Client: My target is a DUF771 domain-containing protein from Limosilactobacillus, possibly just one domain of it, and my binder is a nanobody, numbered sequentially along its chain.

Target: MQELKVNDHVTVKFDEEVVLVPQAQLEDLVNQSLLGRMWKIQDVAKQLGTSREWVRDQILNNPKFANEIGKLKVQGVVVKGPGRTSPWRFKATEFAKWLDQNMTRFNWDSTK

Starting nanobody: EVQLVESGGGLVQAGGSLRLSCVASGILVSDSLLAWYRQPPGNERDWVATIYKKMTLYADSVKGRFTVSRDNAKNTLYLQMNSLEPEDTATYYCWDYFDDIWGQGTLVTVSS

In silico complex, binder last:
Amino acid sequence: MQELKVNDHVTVKFDEEVVLVPQAQLEDLVNQSLLGRMWKIQDVAKQLGTSREWVRDQILNNPKFANEIGKLKVQGVVVKGPGRTSPWRFKATEFAKWLDQNMTRFNWDSTK
Amino acid sequence: EVQLVESGGGLVQAGGSLRLSCVASGILVSDSLLAWYRQPPGNERDWVATIYKKMTLYADSVKGRFTVSRDNAKNTLYLQMNSLEPEDTATYYCWDYFDDIWGQGTLVTVSS
Repeated sequence: MQELKVNDHVTVKFDEEVVLVPQAQLEDLVNQSLLGRMWKIQDVAKQLGTSREWVRDQILNNPKFANEIGKLKVQGVVVKGPGRTSPWRFKATEFAKWLDQNMTRFNWDSTK
Repeated sequence: EVQLVESGGGLVQAGGSLRLSCVASGILVSDSLLAWYRQPPGNERDWVATIYKKMTLYADSVKGRFTVSRDNAKNTLYLQMNSLEPEDTATYYCWDYFDDIWGQGTLVTVSS
């Protein structure tokens, strides 16, 4: 049971343990929650603010990153079936970390 | 079924040259992102070179000495290795990025 004292005469009680956050911060946390999510390419594109084609061309099919993507496959962070056209899947939490760590290495001048 | 078969390995003196071949079936080397890796005795597999479309990339340790290429008519990936050093001793593998398929490897031994 948690309580929030509003003033000397008013107390709000909660039936459960709660954390108070600003609404904008809550929306950011919800949008950034990646636990238990598997992404498709469109989810990666949405996260980066790009197109699916951009993600494919600038990251997934870019030989600059092939070794690193291969390591992520071994770790289970990236999942791809056989063949060039098989769907890509990504463990959202771990892949988002990789994207953030490599953000400056992508070619953001591309229009795709 | 995708298969990659390496050949051309052997014993060579330091300063010598070898050309490795990787014959592919079930894919077209012209459409594939292909790489050479090597595994020195008792060590992890290290990236050597990558080819995709008109792009080639090399590890710093082999740049200027090794050249990756392909012959689309023979569906074969090559690694030309010049100015070989004892540190180049390893089992060399070709790798198909899109299918995540490895060859069985070919052993290169460089003696001093």

How does it sit?

Consultant: The structures and binding effects here are all computed, with no experimental test. The nanobody's Leu33 in CDR1 and Thr50, Tyr52, Met55 and Leu57 in CDR2 surround the target's loop residue Pro63. CDR3 reaches the neighboring helices and the target's Gly83 and Arg84, while framework Tyr37 hydrogen-bonds to its Asn67. Each variant builds on the incumbent, the best design so far, and is compared with it.

Client: The nanobody's Tyr52 rests against the target's Asn61 and Pro63 and hydrogen-bonds to its Arg84. Is Y52W predicted to strengthen or weaken binding?

Consultant: To weaken it greatly. No reliable pose emerges. Tryptophan lacks the hydroxyl, and its larger ring may not fit.

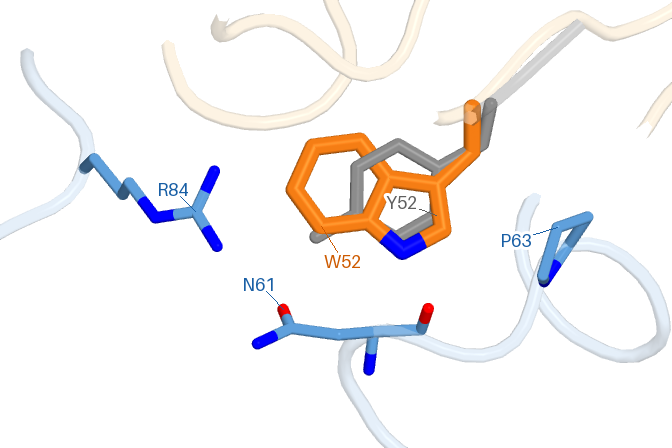
Y52W beside target Asn61, Pro63 and Arg84, with the old side chain gray, the new one orange and target residues blue. In every panel, a dashed line is a polar contact in that particular model; only those that persist from model to model count as bonds in the text.

Client: Phe98 lies against the target's Asn61 and Arg84. Should F98L be avoided?

Consultant: Yes, predicted binding drops sharply, and the placement becomes uncertain. Leucine probably cannot replace a flat ring against those amide and guanidinium groups.

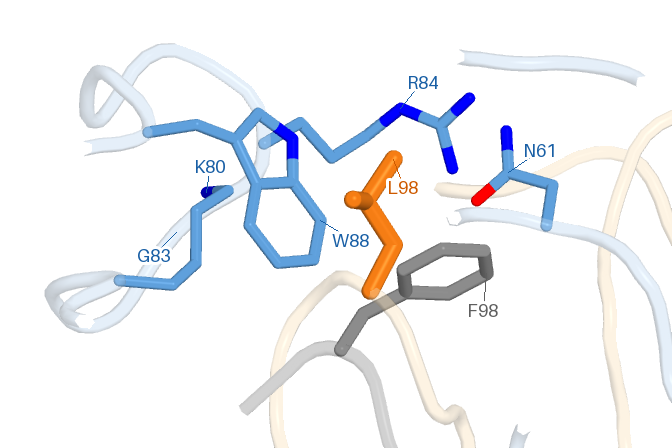
F98L with target Asn61, Gly83 and Arg84.

Client: Leu33 touches the target's Pro63 and Ala66. Assume L33I were introduced. Is binding predicted to drop?

Consultant: No, it's predicted to rise, so this becomes the incumbent. Isoleucine keeps Pro63 and trades Ala66 for Asn61. Branching nearer the backbone may suit this surface while preserving hydrophobic character.

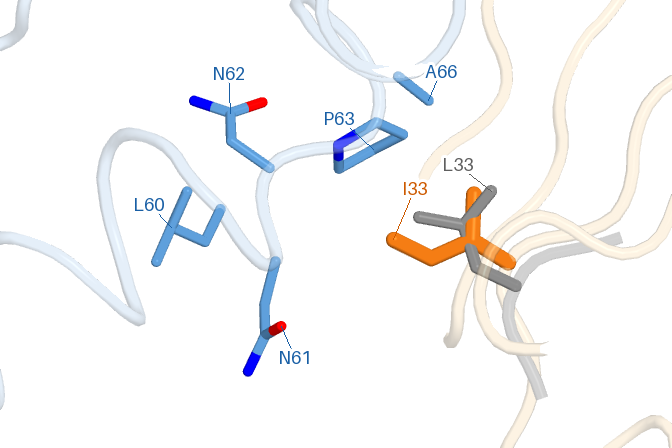
L33I with target Asn61, Pro63 and Ala66.

Client: Tyr97 nestles among the target's Leu60, Ala66, Ile69 and Trp88. It hydrogen-bonds to the Leu60 backbone and, through its own backbone, to Lys73. Should I prioritize Y97Q?

Consultant: No, predicted binding falls steeply, with no dependable pose. Glutamine can hydrogen-bond, but probably fills this hydrophobic pocket poorly.

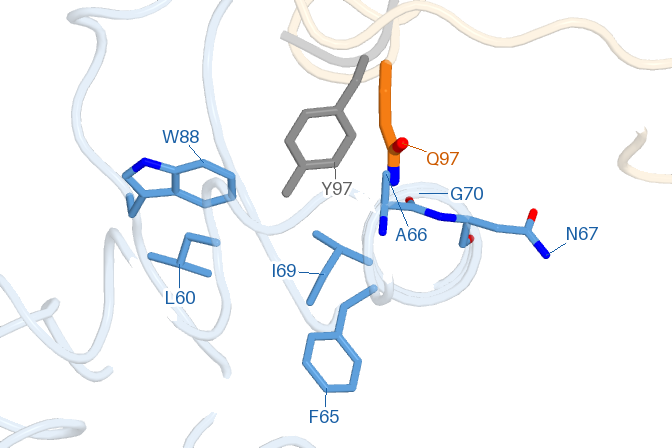
Y97Q laid onto the earlier design's pose, with target Leu60, Ala66, Ile69 and Trp88.

Client: Back at Phe98, against the target's Asn61 and Arg84, does F98W bind more tightly than the incumbent?

Consultant: No, predicted binding is essentially unchanged, so Phe98 stays. Tryptophan keeps both contacts and adds hydrogen bonds to Asn61 and, backbone to backbone, Gly83. The nanobody's Asp31 loses its backbone bond to Arg84, perhaps offsetting those gains.

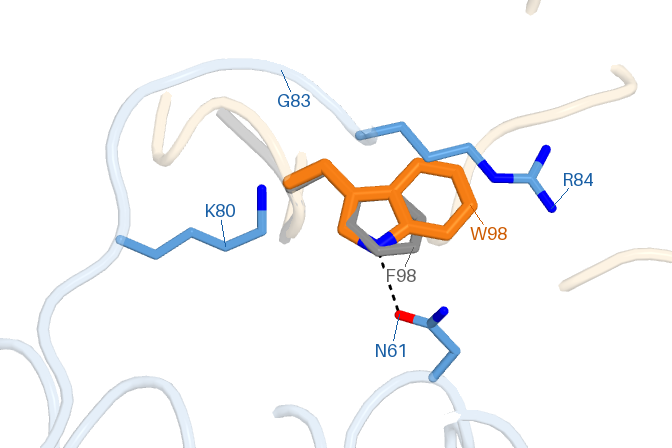
F98W with target Asn61, Gly83 and Arg84.

Client: Tyr97 still occupies the pocket by the target's Leu60. Is Y97L predicted to strengthen or weaken binding?

Consultant: To weaken it severely, leaving no convincing pose. Since neither glutamine nor leucine substitutes, the pocket probably wants tyrosine's ring, its hydroxyl, or both.

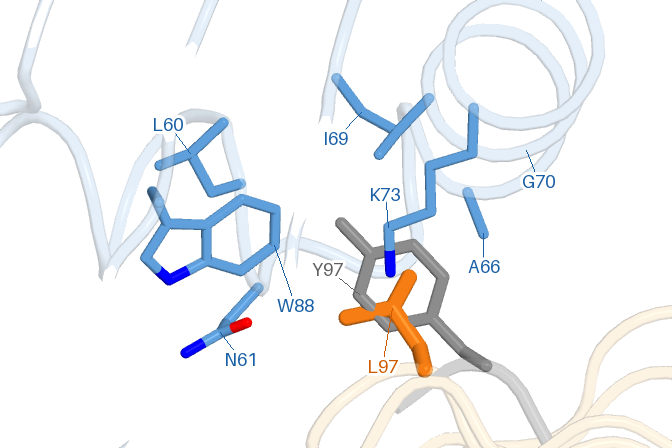
Y97L with target Leu60, Ala66, Ile69 and Trp88.

Client: Leu57 contacts the target's Pro63 and Lys64. Should L57A be avoided?

Consultant: No, it boosts predicted binding and joins L33I in the incumbent. Alanine touches only Pro63. The nanobody's Phe98 gains contact with Gly83, while its Ile33 leaves Pro63 and its Trp95 leaves Ala66. Less bulk may let the binder settle more comfortably.

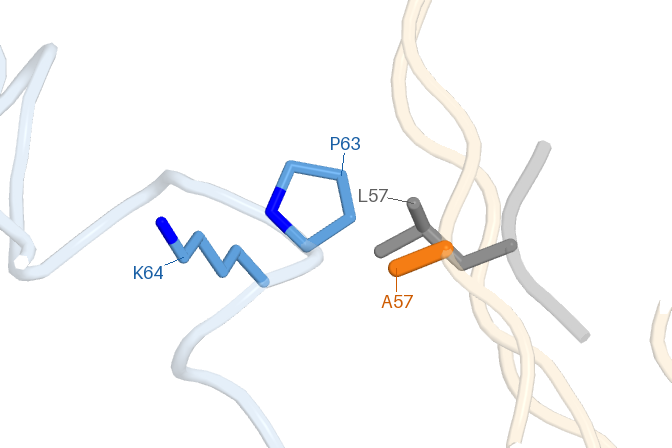
L57A with target Pro63 and Lys64.

Client: Asp99 hydrogen-bonds to the backbone of the target's Gly83. If D99I were introduced, is binding predicted to drop?

Consultant: Yes, it's predicted to drop. Isoleucine only grazes Gly83, and its side chain cannot hydrogen-bond. That loss probably outweighs any relief from the nanobody's Lys53 moving away from the similarly charged Arg84.

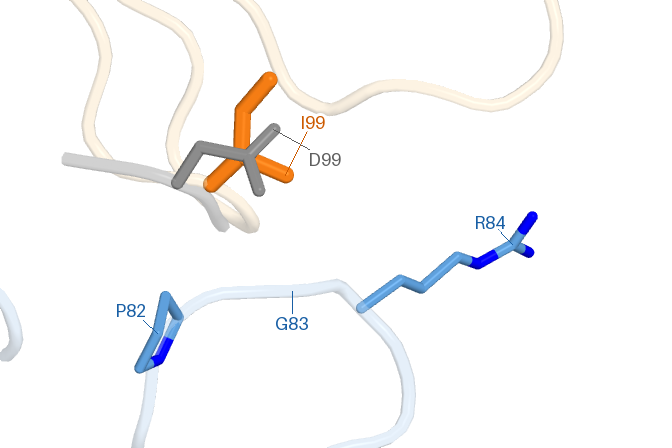
D99I with target Pro82, Gly83 and Arg84.

Client: Phe98 now touches the target's Asn61, Lys80, Gly83 and Arg84, with a backbone bond to Gly83. Should I prioritize F98P?

Consultant: No, predicted binding falls dramatically, and no trustworthy pose remains. Proline removes the aromatic face and the backbone NH, and may distort CDR3.

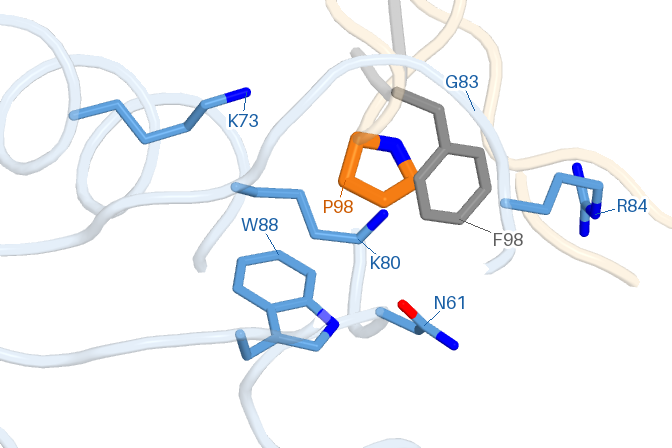
F98P with target Asn61, Lys80, Gly83 and Arg84.

Client: Met55 leans on the target's Pro63. Does M55Q bind more tightly than the incumbent?

Consultant: No, modeled binding is about the same, so Met55 stays. Glutamine keeps the contact, suggesting that a polar side chain of similar length serves equally well.

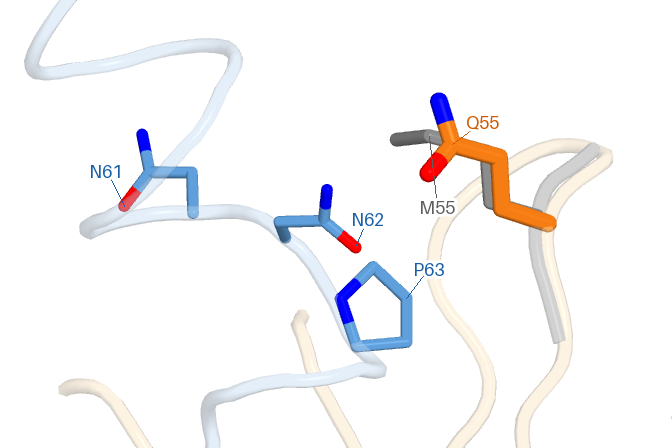
M55Q with target Asn61, Asn62 and Pro63.

Client: Ala57 touches the target's Pro63. Is A57M predicted to strengthen or weaken binding?

Consultant: To weaken it greatly. Methionine keeps Pro63 and reaches Lys64, as leucine does. However, the nanobody's Thr50 loses Pro63 and its Tyr52 loses Asn61, while Lys53 moves away from Arg84. A long side chain here may push CDR2 out of place.

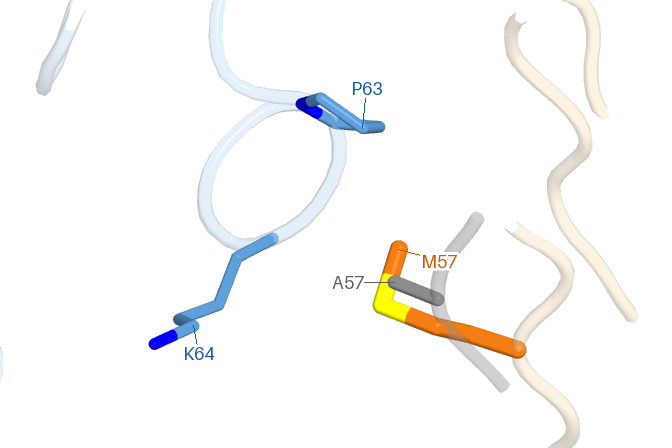
A57M with target Pro63 and Lys64.

Client: Asp31 just brushes the target's Arg84. Should D31A be avoided?

Consultant: Not necessarily; it's predicted to be neutral, and Asp31 stays. Alanine hydrogen-bonds to Arg84 through its backbone, so the acidic side chain seems to contribute little.

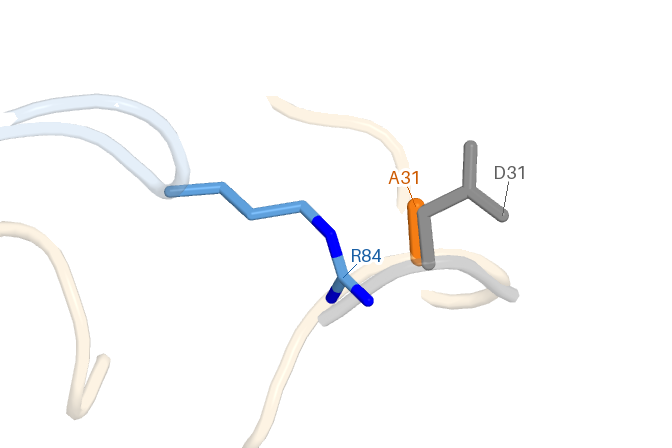
D31A with target Arg84.

Client: Thr50 sits against the target's Pro63. Assume T50V were introduced. Is binding predicted to drop?

Consultant: Yes, it's predicted to drop sharply. Valine still touches Pro63, and the nanobody's Trp95 regains Ala66, but its Ala57 loses Pro63 and its Phe98 loses Gly83. The shapes are similar, so threonine's hydroxyl may matter, though the contacts don't show how.

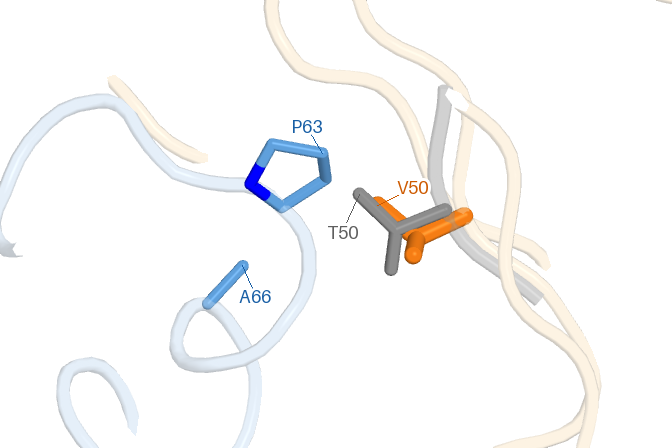
T50V with target Pro63 and Ala66.

Client: Lys54 has no consistent target contact, Met55 touches the target's Pro63, and Phe98 meets its Asn61, Lys80, Gly83 and Arg84. Should I prioritize K54D, M55Q and F98W together?

Consultant: Yes, predicted binding rises, and all three enter the incumbent. Asp54 makes no lasting contact, and Gln55 keeps Pro63. Trp98 loses Lys80, retains the rest and hydrogen-bonds to Asn61. The nanobody's Lys53 no longer sits near Arg84, so reduced repulsion may help. No single mutation earns the credit: M55Q and F98W each look neutral alone in earlier designs, and K54D is never isolated.

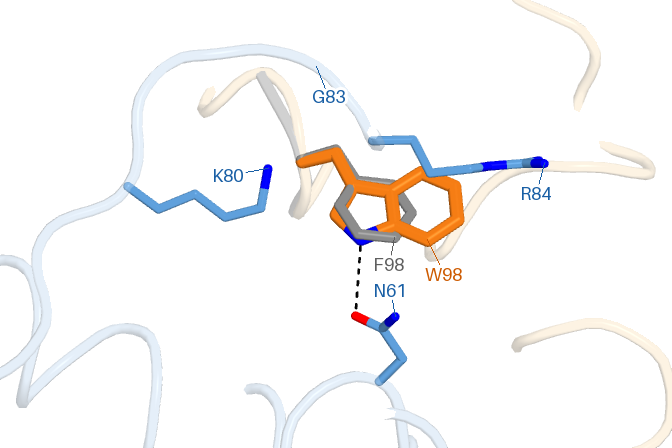
F98W, from the combined variant, with target Asn61, Lys80, Gly83 and Arg84.

Client: Thr50 touches the target's Pro63, Tyr97 fills the Leu60 pocket and bonds to its backbone, and Trp98 engages Asn61, Gly83 and Arg84. Does combining T50R, Y97F and W98H give tighter binding than the incumbent?

Consultant: No, predicted binding is far weaker, without a credible pose. Arginine could crowd Pro63, phenylalanine lacks the hydroxyl, and histidine offers a smaller ring, but their effects cannot be separated.

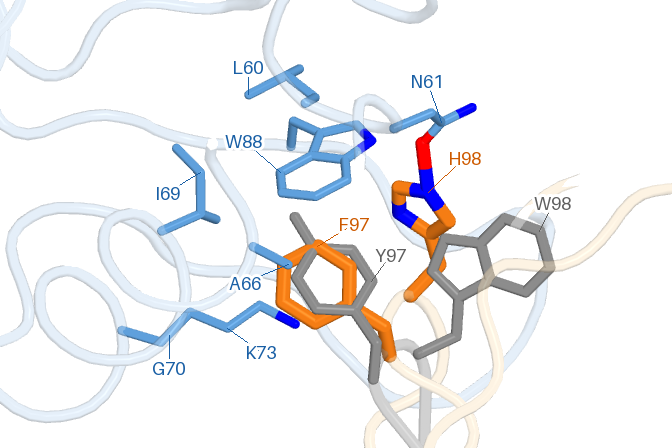
W98H and Y97F with target Leu60, Asn61, Ile69 and Trp88.

Client: Tyr52 now rests on the target's Asn61 and Pro63. Is Y52T predicted to strengthen or weaken binding?

Consultant: To weaken it greatly, with no settled pose. Threonine has a hydroxyl but no ring to cover Pro63. Taken with Y52W, this suggests the site favors tyrosine's particular size and shape.

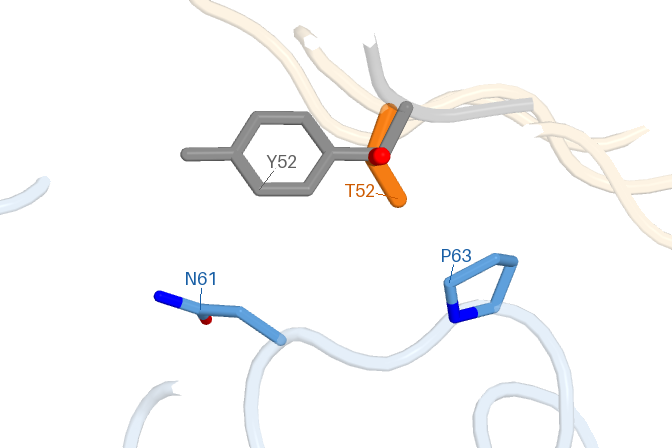
Y52T with target Asn61 and Pro63.

Client: Which design is best overall?

Consultant: The one carrying L33I, K54D, M55Q, L57A and F98W. It is predicted to bind far better than the start, with a confidently modeled interface.

Final nanobody: EVQLVESGGGLVQAGGSLRLSCVASGILVSDSILAWYRQPPGNERDWVATIYKDQTAYADSVKGRFTVSRDNAKNTLYLQMNSLEPEDTATYYCWDYWDDIWGQGTLVTVSS

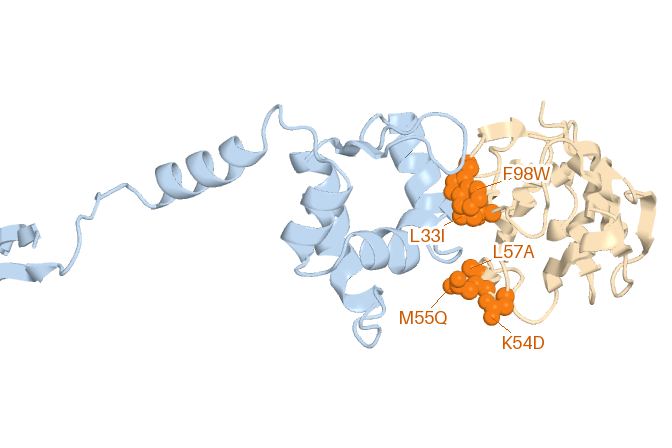
The final complex, with the target pale blue, the binder pale orange and side chains that differ from the start as orange spheres.

Client: What does this target want from a binder?

Consultant: The predictions favor an aromatic core: Tyr97 in the pocket by the target's Leu60, Tyr52 over its Asn61 and Pro63, and phenylalanine or tryptophan at nanobody position 98, against its Asn61 and Arg84. Around these, they favor Ile33 beside the target's Asn61, Thr50 and a small Ala57 against its Pro63, and Asp99 bonding to its Gly83 backbone. Framework Tyr37 and Trp47 meet the target's Asn67, though neither is varied.

Nanobody position 31 tolerates alanine and 55 tolerates glutamine, and less positive charge in CDR2 may help. The predictions argue against losing the rings at 52, 97 or 98, enlarging 52, placing a long side chain at 57, or swapping the polar groups at 50 and 99 for hydrocarbon.